# Design review: a nanobody against the antirestriction protein ArdA

The target is the antirestriction protein ArdA from *Corynebacterium cystitidis*; the sequence here may be one domain of it. ArdA proteins are known for mimicking DNA to block restriction enzymes. The binder is a nanobody of 116 residues, numbered sequentially along the chain. Structures and binding outcomes alike are computed, not measured: models generate the interfaces, and scoring them gives the predicted effects.

Target sequence: MTWELMAFDPAAVPCSTYEDVAEWKNRAMHDPSYRGEESERANNFYLDLSEKFPAFNPDEADEEELDAMIEASDEVLLYDDLFVDYVADADYVYGWFGYGLAEKVEAFAREKAKELGLAYFDVNECTITMPDGSVLKK

Starting design: QVQLQESGGGLVQPGGSLRLSCAASGDTLLIHNYGWYRQSPGKQRELVATINFHGTTVHVYSVKGRFTISRENAKNAWYLQMNSLKPEDTGVYYCHARRPFEPGSWGQGTQVTVSS

## The site and the starting interface

The site combines helices, a strand region and the loops between them. Helical residues Met29, His30, Tyr46 and Leu47 offer mostly greasy or aromatic surface. The strands add Val87, Tyr92 and Trp96 beside two acids, Asp85 and Asp89. Pro32, Arg35 and Ala90 lie in loops.

In the starting model, the binder's CDR1 places His32 and Asn33 over the strands. CDR2 runs from Asn52 to Val58, across Asp89, Pro32 and the Tyr46 helix. In CDR3, His96 and Arg98 meet Asp85, while Pro100 and Phe101 rest on Met29. Framework residue Arg45 pairs with target Glu65. Each step below is compared with the incumbent, the best design so far.

## Asn33 to Gln, His59 to Ser

The incumbent's Asn33, in CDR1, sits against target Val87, and its side chain hydrogen-bonds to the backbone of Ala88. His59, in CDR2, only grazes Leu47. According to the prediction, the double variant binds the target worse than the incumbent, which stays. The model settles on no reliable placement for either new residue, so the contacts offer no explanation.

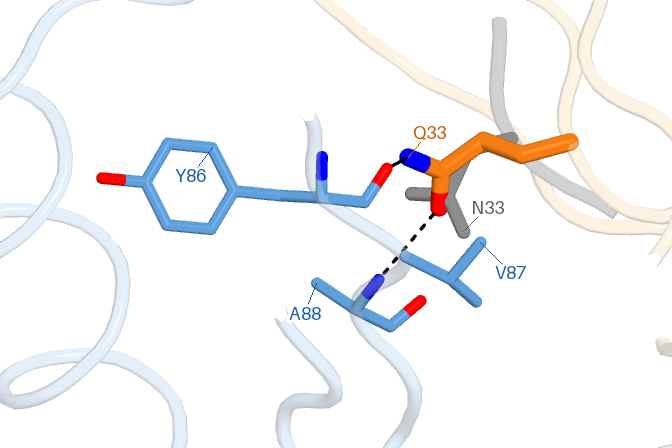
Close-up of Asn33 to Gln near target Tyr86, Val87 and Ala88, with the old side chain gray, the new one orange and the target's residues blue. The close-ups each come from a single predicted structure, whose polar contacts are dashed; the discussion ignores those that don't recur across predictions.

## Asn33 to Phe

The same Asn33 now changes alone, with its contacts to Val87 and Ala88 at stake. Logged: Asn33 to Phe. Predicted affinity for the target: worsened. The incumbent stays. No dependable pose emerges, but Phe has no polar side-chain group to replace the hydrogen bond to Ala88, which is a likely part of the cost.

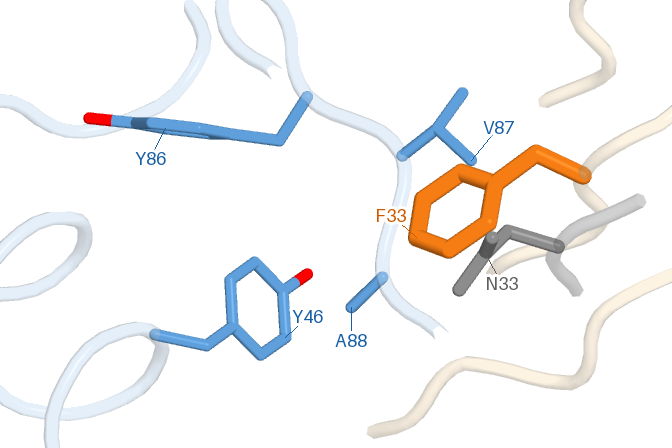
Close-up of Asn33 to Phe near target Tyr46, Tyr86, Val87 and Ala88.

## His54 to Gln, Thr56 to His, Val58 to Glu

All three mutations fall in CDR2. His54 lies against Arg35 and hydrogen-bonds to Asp89; Thr56 rests on Ala90; Val58 sits among Asn43, Tyr46 and Leu47. Upon this triple mutation, the complex is predicted to form far less readily, and the incumbent stays. The new contacts are unresolved. Glu58 would put a charge where a greasy side chain sat, a plausible penalty, though the three effects cannot be separated.

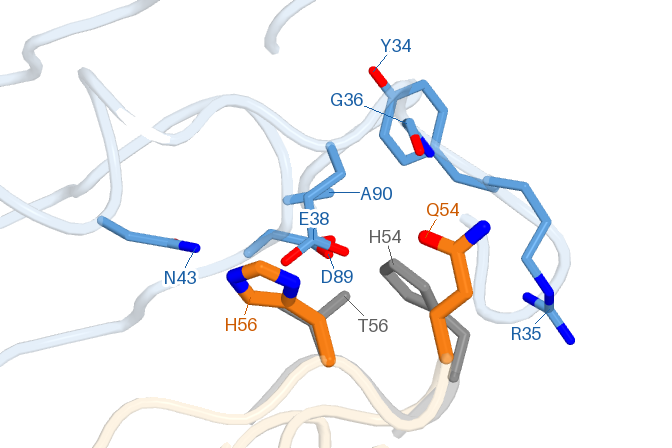
Close-up of His54 to Gln and Thr56 to His, laid onto the earlier design's pose, near target Tyr34, Arg35, Gly36, Glu38, Asn43, Asp89 and Ala90.

## Leu30 to Ile, Phe53 to Thr, Pro100 to Glu

Leu30 in CDR1 brushes Pro32, Phe53 in CDR2 covers the same proline, and Pro100 in CDR3 rests on Met29. According to the prediction, the triple variant binds the target worse than the incumbent, which is kept. The model gives no trustworthy new contacts. Thr53 and Glu100 are both more polar than what they replace, which may suit Pro32 and Met29 poorly, but no single mutation can be blamed.

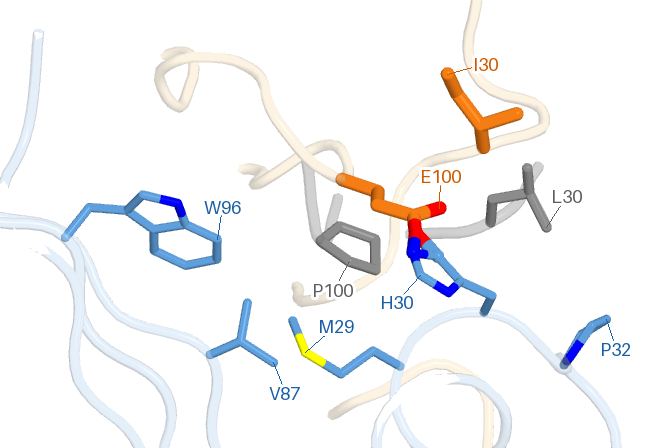
Close-up of Pro100 to Glu and Leu30 to Ile near target Met29, His30, Pro32, Val87 and Trp96.

## Phe53 to Trp, Ser105 to Arg

Phe53 touches only Pro32, and Ser105 in CDR3 has no steady partner. Logged: Phe53 to Trp with Ser105 to Arg. Predicted affinity for the target: greatly improved. Both mutations are carried forward in a new incumbent. Trp53 now spans Met29, His30, Asp31 and Pro32, Arg105 forms a salt bridge with Glu60, and the unchanged Tyr61 gains a hydrogen bond to Asn44. A larger aromatic surface and a new charge pair probably both help, in unknown shares.

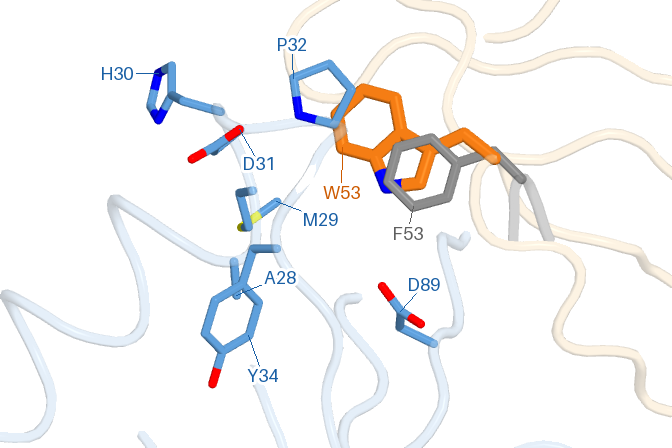
Close-up of Phe53 to Trp near target Ala28, Met29, His30, Asp31, Pro32, Tyr34 and Asp89.

## Leu30 to Gly, Asn33 to Gln, Arg105 to Ser

In the incumbent, Leu30 rests on Pro32, Asn33 holds Val87 and Ala88, and Arg105 pairs with Glu60. Upon these mutations, the complex is predicted to form far less readily; the incumbent stays. Gln33 keeps the old contacts and adds a hydrogen bond to the backbone of Tyr86. Gly30, however, has no steady contact, Ser105 only grazes Glu60, and His32 loses Asp89 and Tyr92. The losses likely outweigh the gain, though they arrive together.

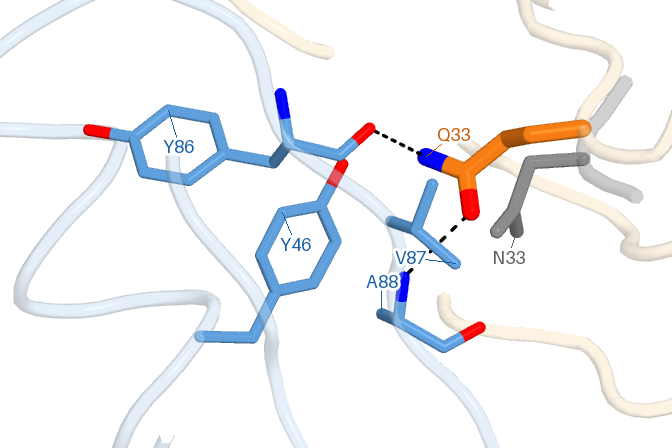
Close-up of Asn33 to Gln near target Tyr46, Tyr86, Val87 and Ala88.

## Asn33 to Met, Trp53 to Phe, Gly104 to Glu

Asn33 and Trp53 make the contacts already described, while the backbone of Gly104, in CDR3, hydrogen-bonds to Asp85. According to the prediction, this variant binds the target far worse than the incumbent, which remains. The whole pose shifts. Met33 keeps Val87 but not the hydrogen bond, Phe53 and Glu104 make only glancing contacts, and His32 and Tyr37 lose theirs. Glu104 brings a negative charge close to Asp85, a likely strain, but the cause is shared.

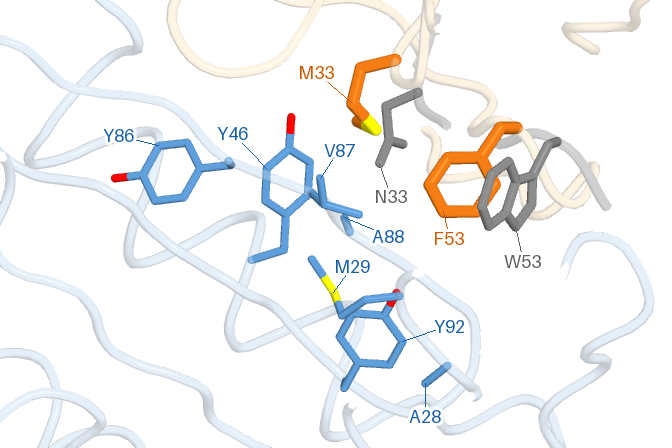
Close-up of Trp53 to Phe and Asn33 to Met near target Ala28, Met29, Tyr46, Tyr86, Val87, Ala88 and Tyr92.

## Leu30 to Val, Asn52 to Arg

Leu30 rests on Pro32; Asn52, in CDR2, lies against Asp89 and hydrogen-bonds to it. Logged: Leu30 to Val with Asn52 to Arg. Predicted affinity for the target: greatly worsened. The incumbent stays. Neither replacement is placed reliably. Arg's positive charge should suit Asp89, so its bulk may be the problem, but the pair is not separated.

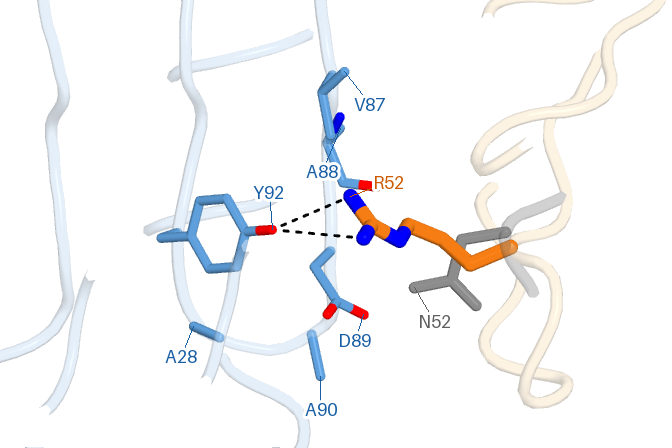
Close-up of Asn52 to Arg near target Ala28, Val87, Ala88, Asp89, Ala90 and Tyr92.

## Asn52 to Ser

Asn52 changes alone here, from the same contacts with Asp89. Upon this mutation, the complex is predicted to form more readily, and Ser52 joins the incumbent. Ser52 keeps both the packing and the hydrogen bond to Asp89. His54 now also packs against that acid, and Thr56 both packs on it and hydrogen-bonds to it. The smaller side chain probably leaves its neighbors more room.

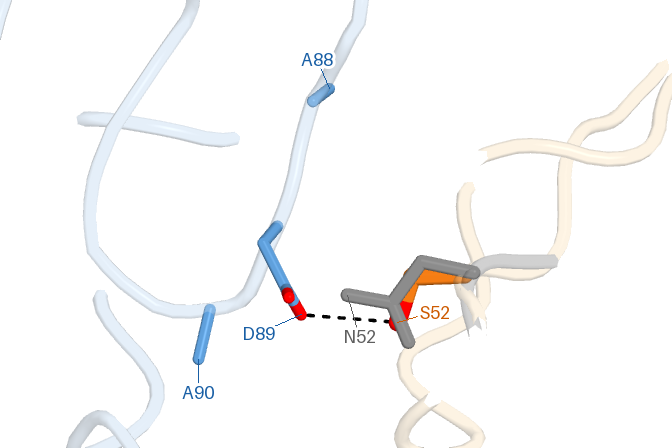
Close-up of Asn52 to Ser near target Ala88, Asp89 and Ala90.

## Arg98 to His

Arg98, in CDR3, lies against Asp85, Val87 and Trp96 and forms a salt bridge with Asp85. According to the prediction, the His98 variant binds the target worse than the incumbent, which is retained. His98 keeps all three packing contacts but not the salt bridge, so the lost charge pairing is the likely cost.

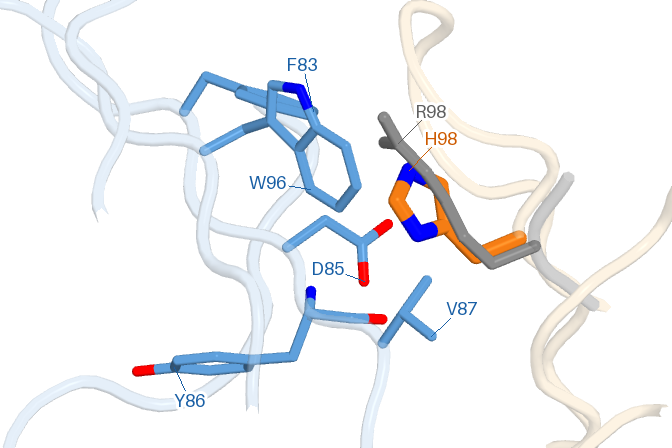
Close-up of Arg98 to His near target Phe83, Asp85, Tyr86, Val87 and Trp96.

## Asn33 to Gln, Trp53 to Phe

Asn33 holds Val87 and the backbone of Ala88; Trp53 covers Met29, Asp31 and Pro32. Logged: Asn33 to Gln with Trp53 to Phe. Predicted affinity for the target: greatly worsened. The incumbent stays. Gln33 reproduces the old contacts, but Phe53 reaches only Pro32, and His32 trades Asp89 for Met29. The smaller aromatic ring at 53 is the more visible loss, though Gln33 may contribute.

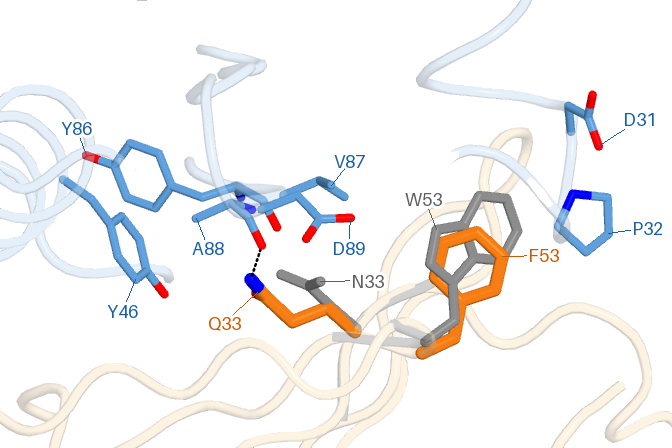
Close-up of Trp53 to Phe and Asn33 to Gln near target Asp31, Pro32, Tyr46, Tyr86, Val87, Ala88 and Asp89.

## Asn33 to Thr, Ser52 to Asn, Gly104 to Asn

Asn33 has its usual contacts, Ser52 hydrogen-bonds to Asp89, and Gly104 offers its backbone to Asp85. Upon these mutations, the complex is predicted to form far less readily, so the incumbent stands. No firm contacts are available. Restoring Asn52 undoes an earlier gain, but the drop looks larger than that gain, so Thr33, Asn104 or both probably add to it.

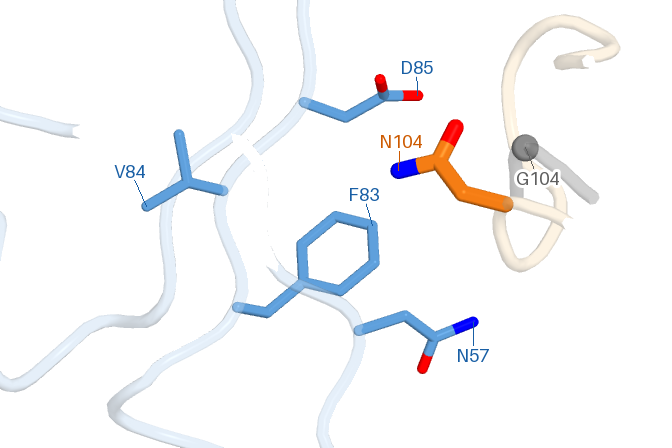
Close-up of Gly104 to Asn near target Asn57, Phe83, Val84 and Asp85.

## His54 to Glu

His54 is now heavily engaged: its side chain hydrogen-bonds to Asp89 and to the backbones of Pro32 and Tyr34, and it packs among Pro32, Tyr34, Arg35 and Asp89. According to the prediction, the Glu54 variant binds the target far worse than the incumbent, which stays. The new pose is uncertain, but a negative charge close to Asp89 should be repelled.

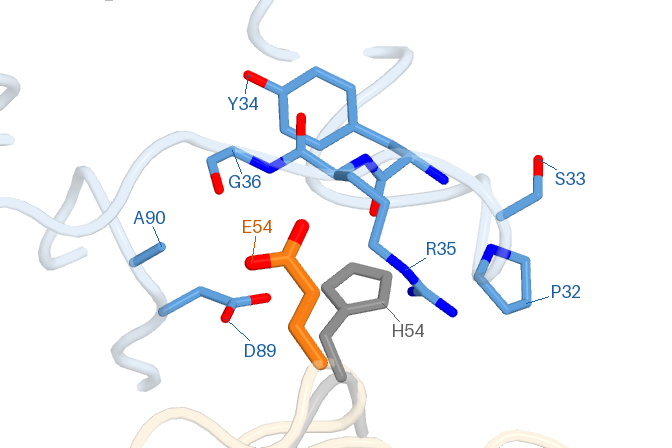
Close-up of His54 to Glu, laid onto the earlier design's pose, near target Pro32, Ser33, Tyr34, Arg35, Gly36, Asp89 and Ala90.

## His32 to Tyr, Asn33 to Gln

His32, in CDR1, packs against Val87 and Asp89 and hydrogen-bonds to Tyr92, next to the familiar Asn33. Logged: His32 to Tyr with Asn33 to Gln. Predicted affinity for the target: worsened. The incumbent stays. Gln33 keeps its contacts and adds the backbone of Tyr86, whereas Tyr32 merely skims Met29 and His30. Losing His32's polar contacts is the likelier cost, though not an isolated one.

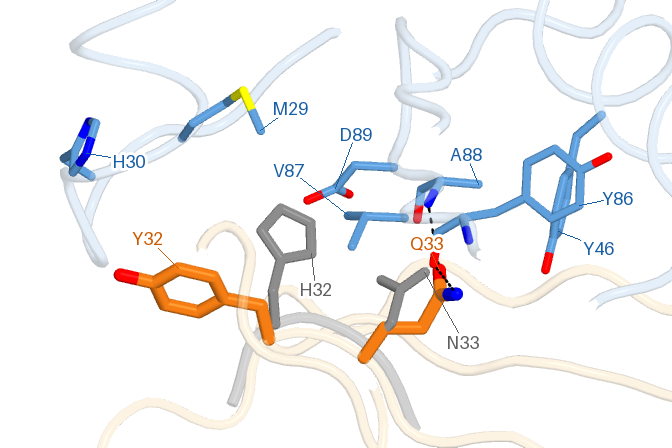
Close-up of His32 to Tyr and Asn33 to Gln near target Met29, His30, Tyr46, Tyr86, Val87, Ala88 and Asp89.

## Phe101 to Tyr

Phe101, in CDR3, packs on His30. Upon this mutation, the complex is predicted to form about as readily, and the incumbent keeps Phe101. Tyr101 holds the packing and adds a hydrogen bond to His30, and His54 gains one to the backbone of Asp31. Meanwhile His32 swaps Asp89 and Tyr92 for Met29. Gains and losses plausibly cancel.

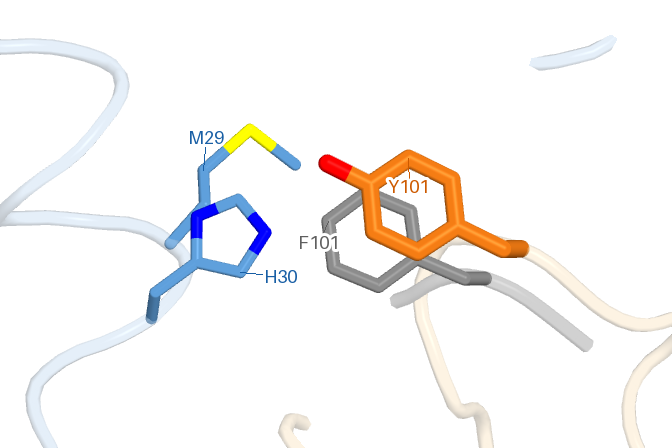
Close-up of Phe101 to Tyr near target Met29 and His30.

## Asn33 to Arg, Phe101 to Tyr

Asn33 again holds Val87 and Ala88, and Phe101 packs on His30. According to the prediction, the double variant binds the target far worse than the incumbent, which stays. The contacts are unresolved. Since Tyr101 alone makes little difference, suspicion falls on Arg33, which is larger and charged where Asn fits.

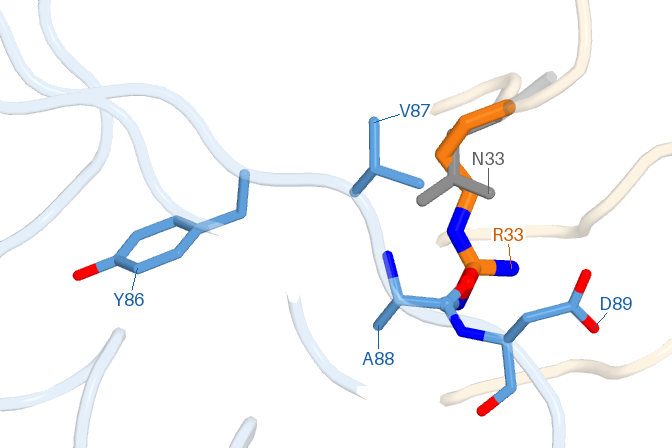
Close-up of Asn33 to Arg near target Tyr86, Val87, Ala88 and Asp89.

## Thr56 to Ser, His96 to Lys, Phe101 to Asp

Thr56 hydrogen-bonds to Asp89 and packs on it and Ala90; His96 hydrogen-bonds to Asp85; Phe101 packs on His30. Logged: Thr56 to Ser, His96 to Lys and Phe101 to Asp. Predicted affinity for the target: improved. All three enter the incumbent. Ser56 turns to Glu38 while keeping Ala90, Lys96 forms a salt bridge with Asp85, and Asp101 hydrogen-bonds to His30. His32 also gains Met29, and Pro100 gains His30. The added charge pairing at Asp85 is a likely contributor, but the three are untested apart.

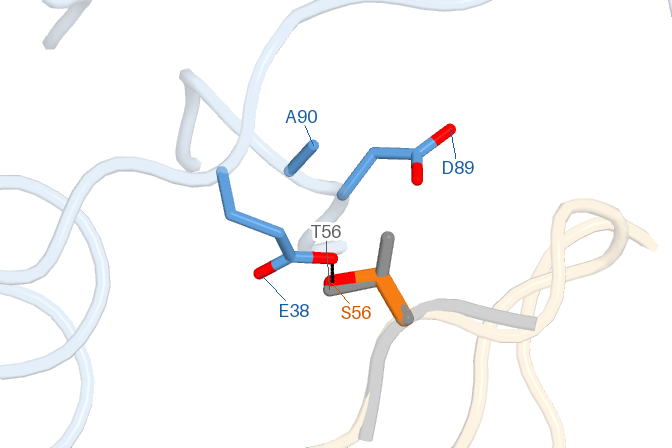
Close-up of Thr56 to Ser near target Glu38, Asp89 and Ala90.

## His54 to Tyr, Arg105 to Asn

His54 keeps its hydrogen bonds to Asp89 and to the backbones of Pro32 and Tyr34, while Arg105 now barely reaches Glu60. Upon this double mutation, the complex is predicted to form far less readily; the incumbent stays. The model resolves neither new residue. With Arg105 contributing so little contact, the loss of His54 is the more probable cause.

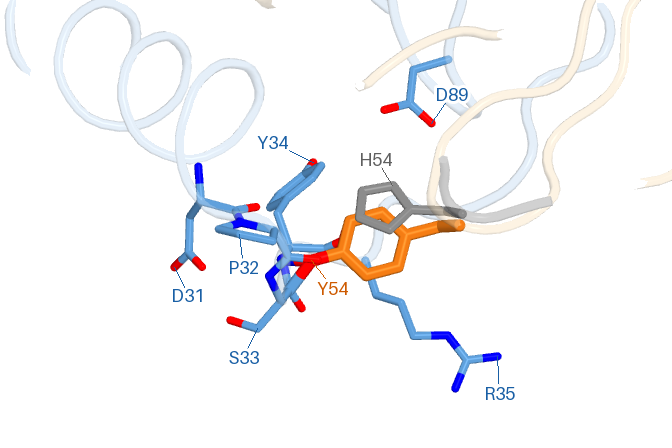
Close-up of His54 to Tyr near target Asp31, Pro32, Ser33, Tyr34, Arg35 and Asp89.

## The overall best design

The last incumbent is the overall best, predicted to bind far better than the starting design. It carries Ser52, Trp53, Ser56, Lys96, Asp101 and Arg105.

Final design: QVQLQESGGGLVQPGGSLRLSCAASGDTLLIHNYGWYRQSPGKQRELVATISWHGSTVHVYSVKGRFTISRENAKNAWYLQMNSLKPEDTGVYYCKARRPDEPGRWGQGTQVTVSS

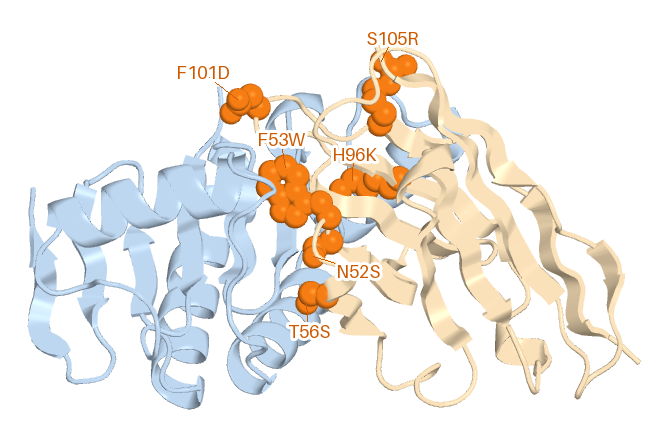
The whole final complex, with the target pale blue, the binder pale orange, and the side chains that differ from the start shown as orange spheres.

## What this target wants from a binder

The predictions favor a broad aromatic side chain at position 53, to cover Met29, His30, Asp31 and Pro32. Trp is the best seen; Thr and Phe appear only in weaker combinations. Next to it, position 52 favors a small polar residue facing Asp89: Ser beats Asn in a direct comparison, and bulky Arg appears only in a poor pair.

His54 looks hard to replace. Glu alone is predicted to be far worse, and Gln and Tyr fail in combinations. Asn33 is similar: Phe alone is worse, and every combination carrying Gln, Met, Thr or Arg falls short. Gln often keeps the contacts, so contacts alone do not explain its record. His32 also seems worth keeping, on the thinner evidence of one paired change.

Asp85 favors positive partners. Arg98 earns its place in a direct comparison, while Lys96 arrives in a successful trio. Gly104, which meets the same acid through its backbone, is best left alone; Glu and Asn there occur only in much weaker combinations.

Position 101 is more forgiving: Phe and Tyr are roughly equal, and Asp is accepted alongside other changes. Leu30, Val58 and Pro100 are safest unchanged, though their replacements were never tested alone. Arg105 came in with Trp53, and its salt bridge later fades, so its own value remains open.

Above all, the predictions advise against negative charge near Asp89 or Asp85, polar replacements on the greasy patches, and bulk at positions 33 and 52.